# Shaping a nanobody against a luciferase family protein

The surface this nanobody covers is made mostly of loops, with exposed backbone running among valines, prolines and aromatic rings. It belongs to a luciferase family protein from Reichenbachiella sp. The structures and outcomes described here come from a computational model and, however plausible, remain unverified by measurement.

Target sequence: MPSTLLKISPNLRIKVLILLVFLTGVSCSSKDEPPINDGDVVEPLQYVELPVRSDAIPETTTGIPHQQIDVDLVPEVNDEMFRRVYSLPGVENRASVVAPWQALWLTEDLNIGVPDAIIGDREFAHIHADGSLHIFLEPDRALAAIEAGWAVLHPFAVQRLDGYDGFIMLYTPQSIDELNITFQLIVDGYNYVTVQRILATDYYN

Starting nanobody: QVQLQESGGGLVQAGGSLRLSCAASGSITSSDIVGWYRQAPGKQREFVAISVRGDTMYAGSVKGRFTISRDNAKNTVYLQMNSLEPEDTAVYYCNVLIGKKLYWGQGTQVTVSA

Structure prediction before any mutation:
């Protein structure tokens, strides 16, 4: 099966890293230089390394509704997750257009730079009653989250429906340490869909 | 492009029933997510009911009174509304998520008089 993003060879990603070396003097002054722009290379998102999740990976249903099995949220952790996600610039709490739960909704003043990372309308993610989430990530990042034990593919992605390659469930965080990673992944989705570079750590407090 | 048209709204006394229909101009399969939403004057749109792959979910305020169903051969989604209350007064919208594309109807007014 040919893939659009998987056609990007490792050699192209290496060339992007080499290009970043030319930015060595950028911190040298109170005067900003424009970023180096090669014109033919799209700068990839930079992702923090994910720790391997130490807790057992929850079971989920394999169909729709896509749900965790026998997972209870921890109220204080879930409250902190809600505080963080709705503190993100231009993210509002509105009813999901595809599920009976709360959406992470991008306000009209935010640009949607990657429309394929939208679930519907301006909803880029939603939170289930048990504290798990559905969200789009860049497909390579989604794979990294899954390999580290933080996520599982949504059934639409398993079925290879067009445009669903990066569609995942993030498991319910059970501690603040887990929430820090889950929230990092939520911010990765936000940065992907809005083409921004906000830092998750700015929203811990 | 899929177009959705709601029908079956109107004025009804409290305790009465209405059946809303939502006709789609294109094919709907069991894997597509279909739903009903409503918006009362001055309020945000709120979830009412969703159906996908034979499973259904309802807002707590309508559970046991409303029933979503569909006839995929007719590309039509239904909302059976029983035991209507004045608080059910709203414009009712259907939607369908087909692949990555979300389609909305234009809405049908339901008015429940005391």
């Amino acid at each position: 099966m040919p893939s659009t993003l998987l056609k990007i060879s490792p050699n192209l990603r290496i060339k992007v890293l080499i290009l970043l070396v030319f930015l060595t003097g950028v911190s040298c002054s109170s005067k900003d230089e424009p970023p180096i722009n090669d014109g033919d290379v799209v700068e990839p998102l930079q992702y923090v390394e994910l720790p391997v999740r130490s807790d057992a990976i929850p079971e989920t249903t394999t169909g729709i509704p896509h749900q965790q099995i026998d997972v209870d949220l921890v109220p204080e952790v879930n409250d902190e997750m809600f505080r963080r996600v709705y503190s993100l610039p231009g993210v509002e709490n509105r009813a999901s257009v595809v599920a009976p739960w709360q959406a992470l909704w991008l306000t009209e003043d935010l640009n949607i730079g990657v429309p394929d990372a939208i679930i519907g309308d301006r909803e880029f993610a939603h939170i289930h009653a048990d504290g798990s989430l559905h969200i789009f990530l860049e497909p390579d990042r989604a794979l990294a989250a899954i390999e580290a034990g933080w996520a599982v593919l949504h059934p639409f992605a398993v079925q290879r429906l067009d445009g669903y390659d990066g569609f995942i469930m993030l498991y319910t965080p059970q501690s603040i340490d887990e929430l820090n990673i889950t929230f990092q992944l939520i911010v990765d989705g936000y940065n992907y869909v809005t083409v921004q570079r906000i830092l998750a750590t700015d929203y811990y407090n | 492009q899929v177009q959705l048209q709601e029908s079956g709204g109107g004025l009804v006394q409290a305790g009465g029933s209405l059946r809303l229909s939502c006709a789609a101009s294109g094919s709907i399969t069991s894997s597509d997510i279909v739903g009903w939403y409503r918006q009362a004057p001055g309020k945000q749109r709120e979830f009412v009911a969703i159906s996908v792959r034979g499973d259904t979910m309802y807002a707590g305020s309508v559970k046991g009174r409303f029933t979503i169903s569909r006839d995929n051969a007719k590309n039509t989604v239904y909302l059976q509304m029983n035991s209507l209350e004045p608080e059910d007064t709203a414009v009712y919208y259907c939607n369908v998520l087909i692949g990555k594309k979300l389609y909305w109807g234009q809405g049908t007014q339901v008015t429940v008089s005391a």

Numbering runs sequentially along each chain, rather than by an antibody scheme. At the start, the binder's Y37 and N95 hydrogen-bond to the backbone of target V97, while CDR2 lies against target I64 and P65, and CDR3 reaches target Y164. Each round makes one mutation in the incumbent, the best design so far.

## Round 1: S31A

Imagine a binder that differs from the start only by S31A. How does its affinity compare?

Prediction: Higher affinity, so S31A is carried forward.

In CDR1, serine only grazes target F156, and alanine makes no lasting contact. The neighbouring binder residue D32 now rests on F156, while binder K100 loses a hydrogen bond to the backbone of target I118. Removing the hydroxyl may help indirectly, by letting CDR1 settle differently.

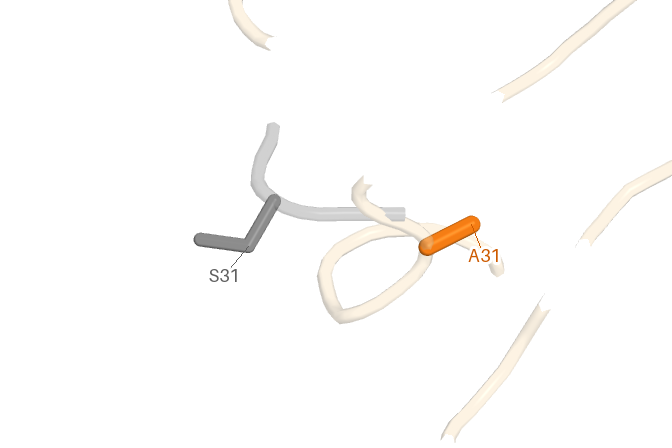
S31A with the old binder overlaid on the new pose, old side chain gray and new one orange; target residues, blue in these close-ups, are too distant to be drawn here. These views use one predicted model apiece and draw its polar contacts as dashes; the discussion ignores those that don't recur across predictions.

## Round 2: N95Y

How does binding shift, if at all, with N95Y?

Prediction: It shifts sharply downward.

Both side chains at this CDR3 position hydrogen-bond to the backbone of target V97. With tyrosine, however, CDR2 rearranges: binder D55 moves from target P65 to I64, and binder I50 leaves target A99. The much longer side chain probably keeps its bond at the cost of the surrounding fit.

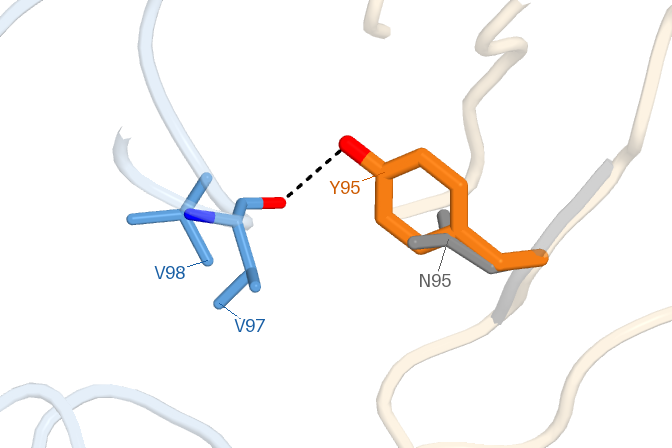
N95Y beside target V97 and V98, with the old binder overlaid on the new pose.

## Round 3: G99E

After G99E, does the binder hold the target more or less avidly?

Prediction: Less avidly, it seems.

This CDR3 glycine brushes target Y164, whereas glutamate finds no steady partner. Binder Y37 also loses its hydrogen bond to the backbone of target S96. Glycine allows backbone angles that other residues resist, and the loop may need that freedom.

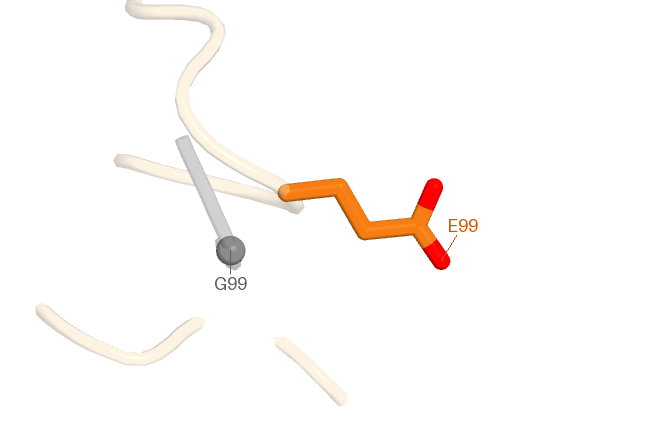
G99E, with no target residue near enough to draw.

## Round 4: I50Y

Does I50Y improve binding?

Prediction: No, it is a regression.

Isoleucine in CDR2 sits against target A99, and tyrosine spreads across V98, A99 and P100. Yet binder Y37 loses its bond to target S96, and binder D55 leaves target P65. The ring plausibly wins its extra contact by displacing its neighbours.

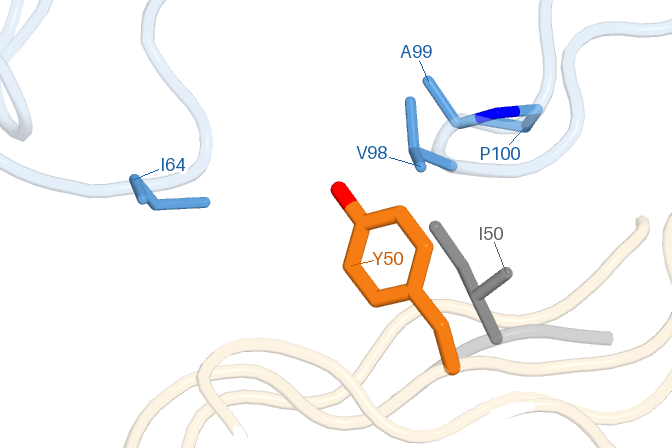
I50Y among target I64, V98, A99 and P100.

## Round 5: I50L

Suppose the only change is I50L. How does affinity compare with the incumbent's?

Prediction: Comparable affinity, so I50 stays.

Leucine keeps the contact with target A99 and adds V98, without the losses seen with tyrosine. This suggests that a medium-sized aliphatic side chain suits the spot, whichever way it branches.

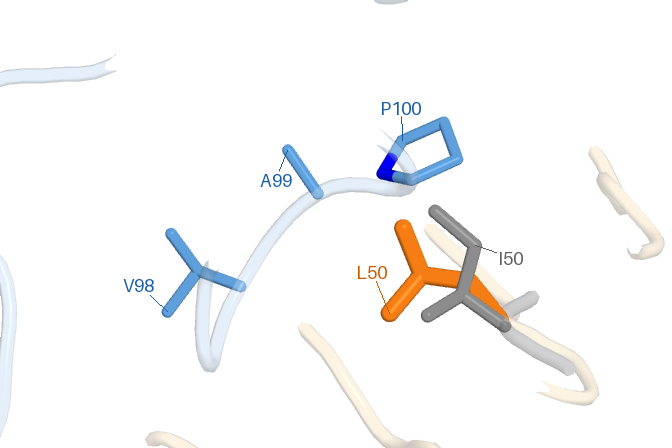
I50L beside target V98, A99 and P100.

## Round 6: I33M

Which way, if either, does I33M move binding?

Prediction: It moves downward.

In CDR1, both isoleucine and methionine lean on target V98. With methionine, binder V52 gains target F156, but I50 and D55 lose their contacts with target A99 and P65. A longer, more flexible chain may brace this region less well.

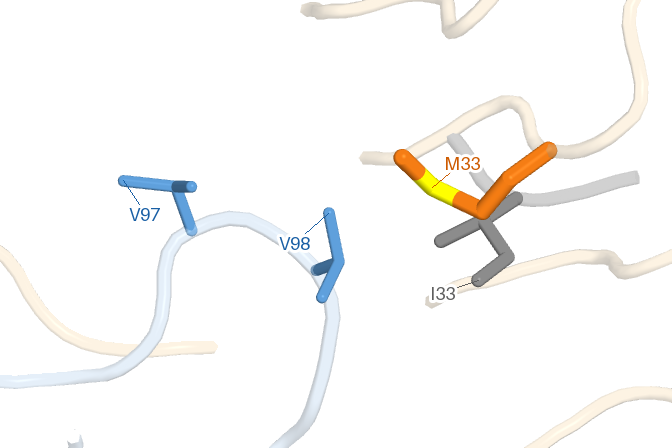
I33M next to target V97 and V98.

## Round 7: L97I

With L97I, is binding more or less avid?

Prediction: Much less avid, it seems.

The binder's CDR3 leucine lightly touches target V98, I119 and Y164. Isoleucine presses more firmly on I119, but binder Y37 loses a hydrogen bond to the backbone of target V98, and CDR2 shifts. Branching closer to the backbone may disturb how CDR3 sits.

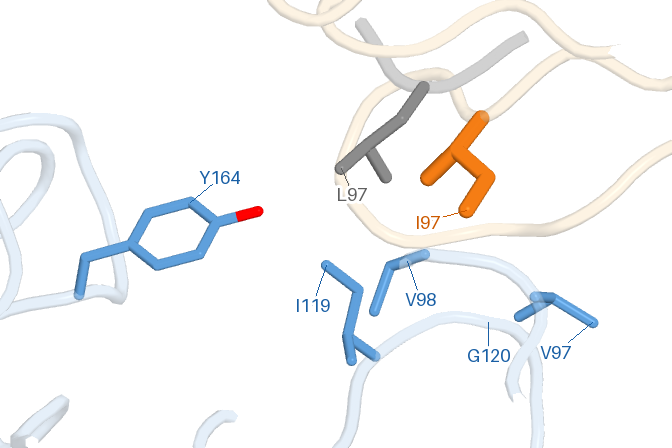
L97I among target V97, V98, I119, G120 and Y164.

## Round 8: I33F

Is the I33F variant a better binder?

Prediction: No, a worse one.

Phenylalanine still meets target V98, and binder D55 gains a hydrogen bond to the backbone of target I64. However, the contacts lost with methionine disappear again, along with binder Y37's bond to target S96. Both results suggest that isoleucine's compact shape matters more than hydrophobicity alone.

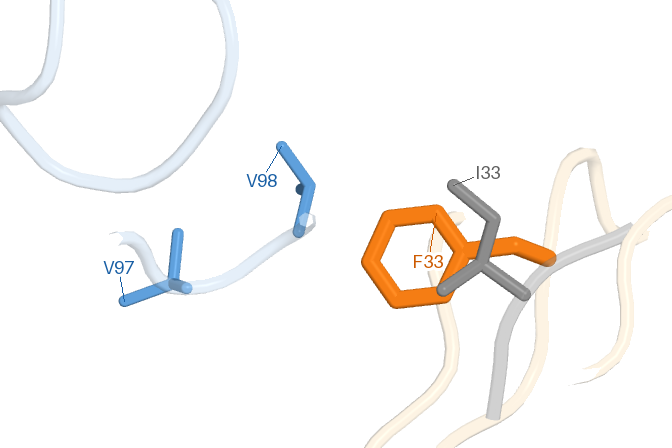
I33F next to target V97 and V98.

## Round 9: L102V

Picture the incumbent carrying L102V. What happens to its affinity?

Prediction: Roughly unchanged, so L102 stays.

At this CDR3 position, valine covers target V97 and G120 just as leucine does. Binder L97 settles closer to target V98 and I119, perhaps compensating for the smaller side chain.

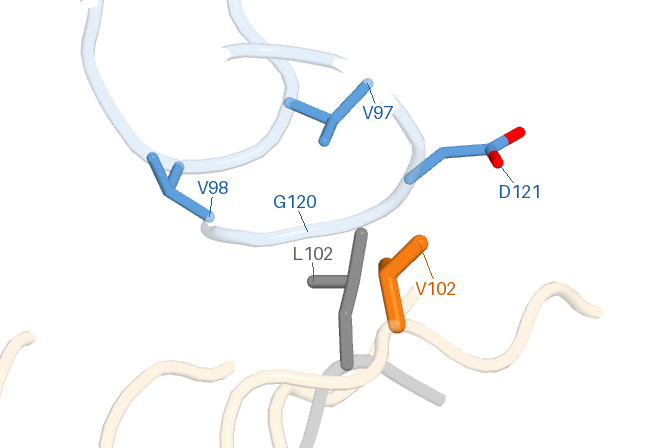
L102V near target V97, V98, G120 and D121.

## Round 10: L97N

Does binding shift with L97N?

Prediction: It shifts far downward.

The variant has no reliable bound structure, so its contacts cannot be read. Asparagine is close to leucine in size but polar, a likely mismatch for target V98, I119 and Y164. Together with L97I, this suggests that both shape and hydrophobicity count here.

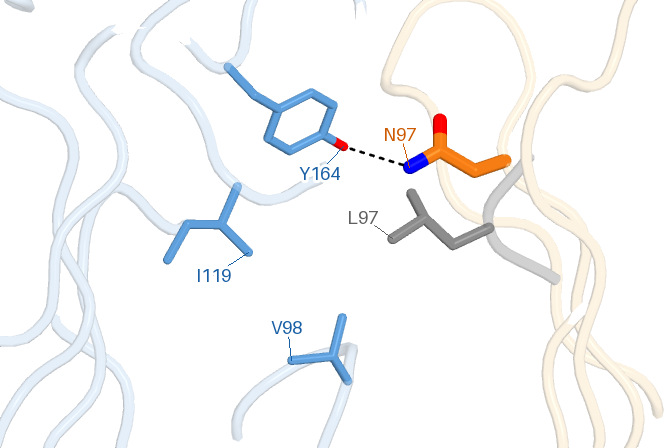
L97N with target V98, I119 and Y164.

## Round 11: K100W

After K100W, does the nanobody bind more or less avidly?

Prediction: Far less avidly, it seems.

In CDR3, lysine lies along target F136, G163 and Y164 and hydrogen-bonds to the backbone of D116 and G163. With tryptophan, the model finds no convincing way to dock the binder. A rigid ring system probably cannot replace a slender chain tipped with a charged hydrogen-bond donor.

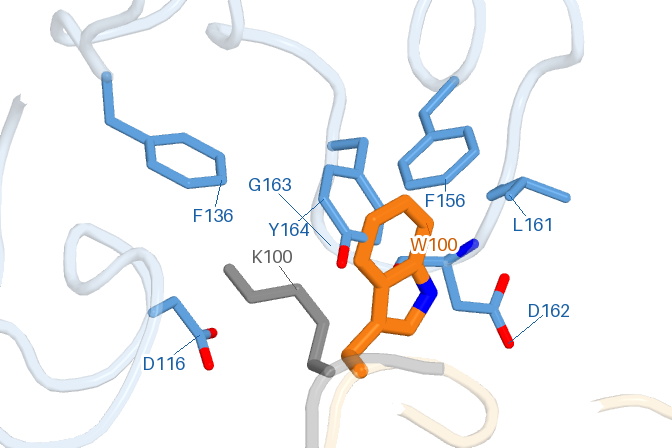
K100W laid onto the earlier pose, near target D116, F136, G163 and Y164.

## Round 12: K100R

Does K100R represent an improvement?

Prediction: No, binding is neither better nor worse, and K100 stays.

Arginine preserves lysine's contacts and also bonds to the backbone of target I118, while binder I50 and D55 slip from target A99 and P65. Either long, positive side chain appears able to serve these backbone carbonyls.

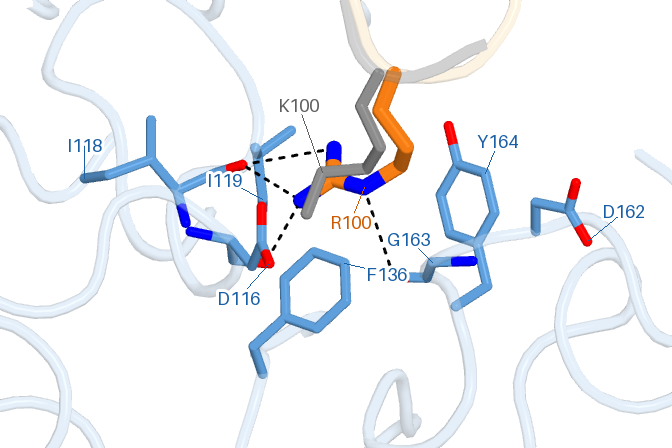
K100R among target D116, I118, F136, G163 and Y164, with the old binder overlaid on the new pose.

## Round 13: D32K

Consider a version differing only by D32K. How does its affinity compare?

Prediction: Lower than the incumbent's.

Aspartate in CDR1 rests on target F156, and lysine reaches both F156 and L161. Binder K100 gains contacts too, but Y37 and I50 lose their links to target S96 and A99. Either the added length or the reversed charge could be responsible.

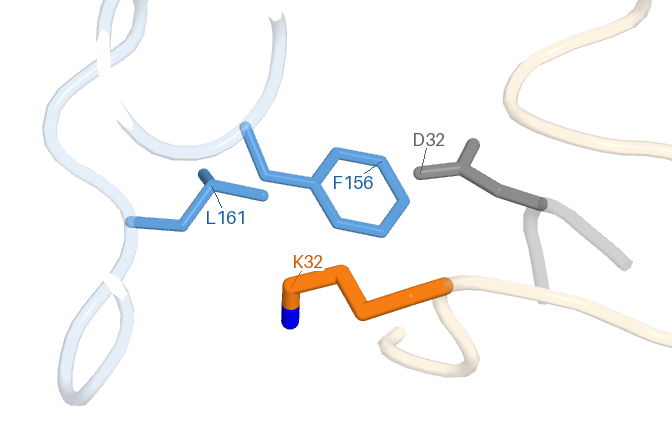
D32K beside target F156 and L161.

## Round 14: M57R

How does binding respond to M57R?

Prediction: It hardly shifts, so M57 stays.

Methionine in CDR2 lies on target P100 and W101, and arginine keeps only P100. Elsewhere, binder R53 picks up target I64, while Y37 loses its bond to target V98. Gains and losses may simply balance.

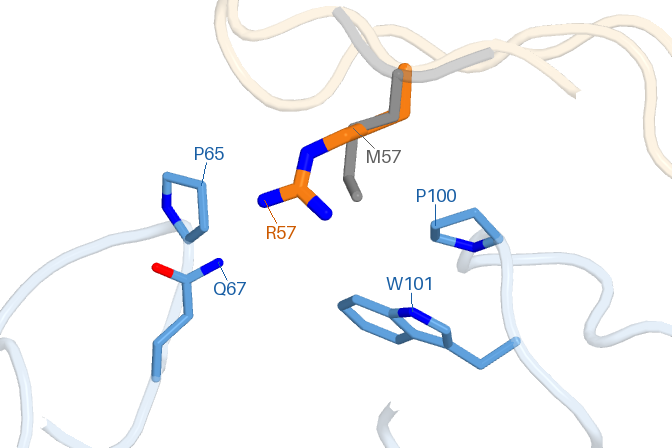
M57R near target P65, Q67, P100 and W101.

## Round 15: R53N

Does R53N make binding more or less avid?

Prediction: More avid, it seems, and R53N joins S31A in the incumbent.

In CDR2, arginine only skims target F156 and Q159, and asparagine just reaches I64. Binder K100 trades its backbone partner, target G163, for I118. These small changes do not explain the gain, though shedding a long, underused positive side chain may help.

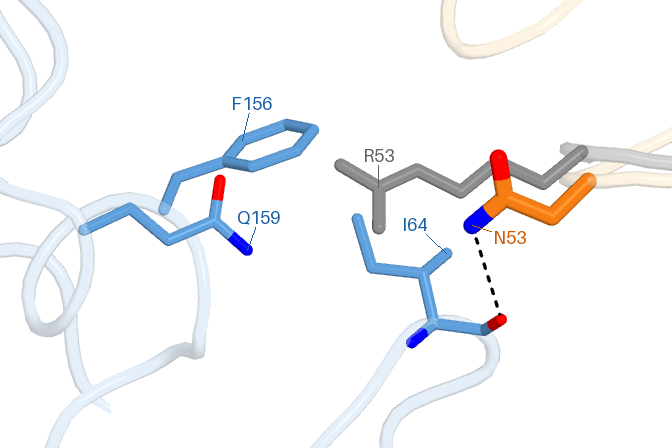
R53N with target I64, F156 and Q159.

## Round 16: K101E

Is K101E an improvement in binding?

Prediction: Yes, and it is carried forward.

Neither lysine nor glutamate at this CDR3 position steadily touches the target, although binder D32 and N53 now settle against target I64. Any benefit is presumably indirect, through loop conformation or overall charge.

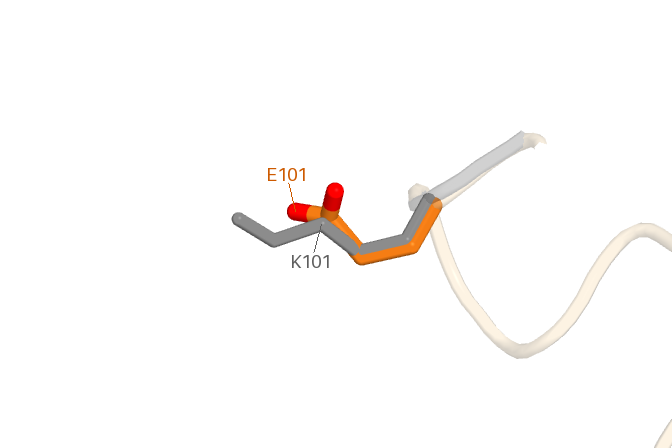
K101E, with no target residue close enough to show.

## Round 17: L102Y

Imagine the incumbent with L102Y. Where does its affinity stand?

Prediction: Far lower.

Leucine fits against target V97 and G120, whereas the tyrosine variant yields no trustworthy complex. Since valine is tolerated, the likely problem is a large ring in a space suited to smaller aliphatic groups.

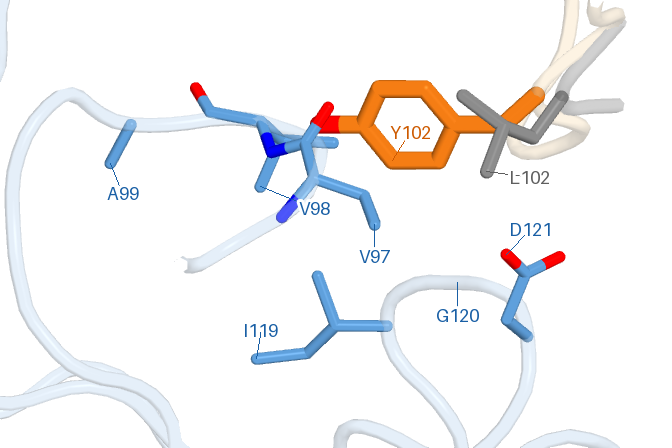
L102Y laid onto the earlier pose, near target V97, V98, I119, G120 and D121.

## The best design and what the target favors

The best design is S31A/R53N/K101E, predicted to bind far better than the start, with a confidently modelled interface.

Final nanobody: QVQLQESGGGLVQAGGSLRLSCAASGSITSADIVGWYRQAPGKQREFVAISVNGDTMYAGSVKGRFTISRDNAKNTVYLQMNSLEPEDTAVYYCNVLIGKELYWGQGTQVTVSA

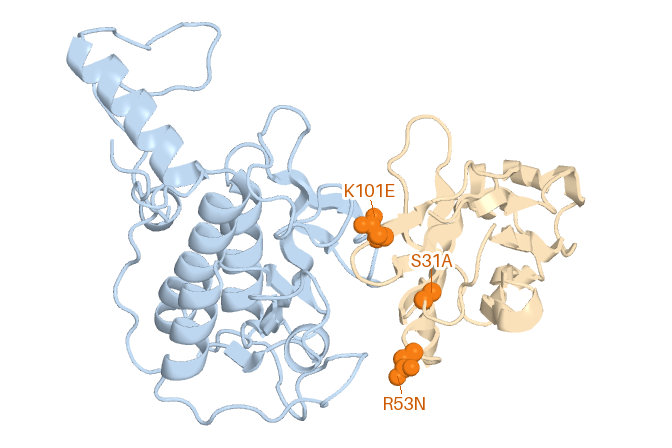
The final complex, target pale blue and binder pale orange, with the S31A/R53N/K101E side chains as orange spheres.

The predictions favor a close fit along the target's S96 to W101 loop. Binder Y37 and N95 bond to its backbone, while I33, F47, I50, M57, L102 and W104 cover its nonpolar side chains. Isoleucine is preferred at binder position 33, isoleucine or leucine at 50, and leucine or valine at 102.

In CDR3, they favor leucine at 97, glycine at 99, and lysine or arginine at 100 to reach the backbone around target D116 and I118. At the edges, they favor alanine at 31, aspartate at 32, glutamate at 101, and asparagine at 53, which ends up bonded to the backbone of target I64.

Above all, the predictions argue against new aromatic bulk at binder positions 33, 50, 95, 100 and 102, even where it adds contacts.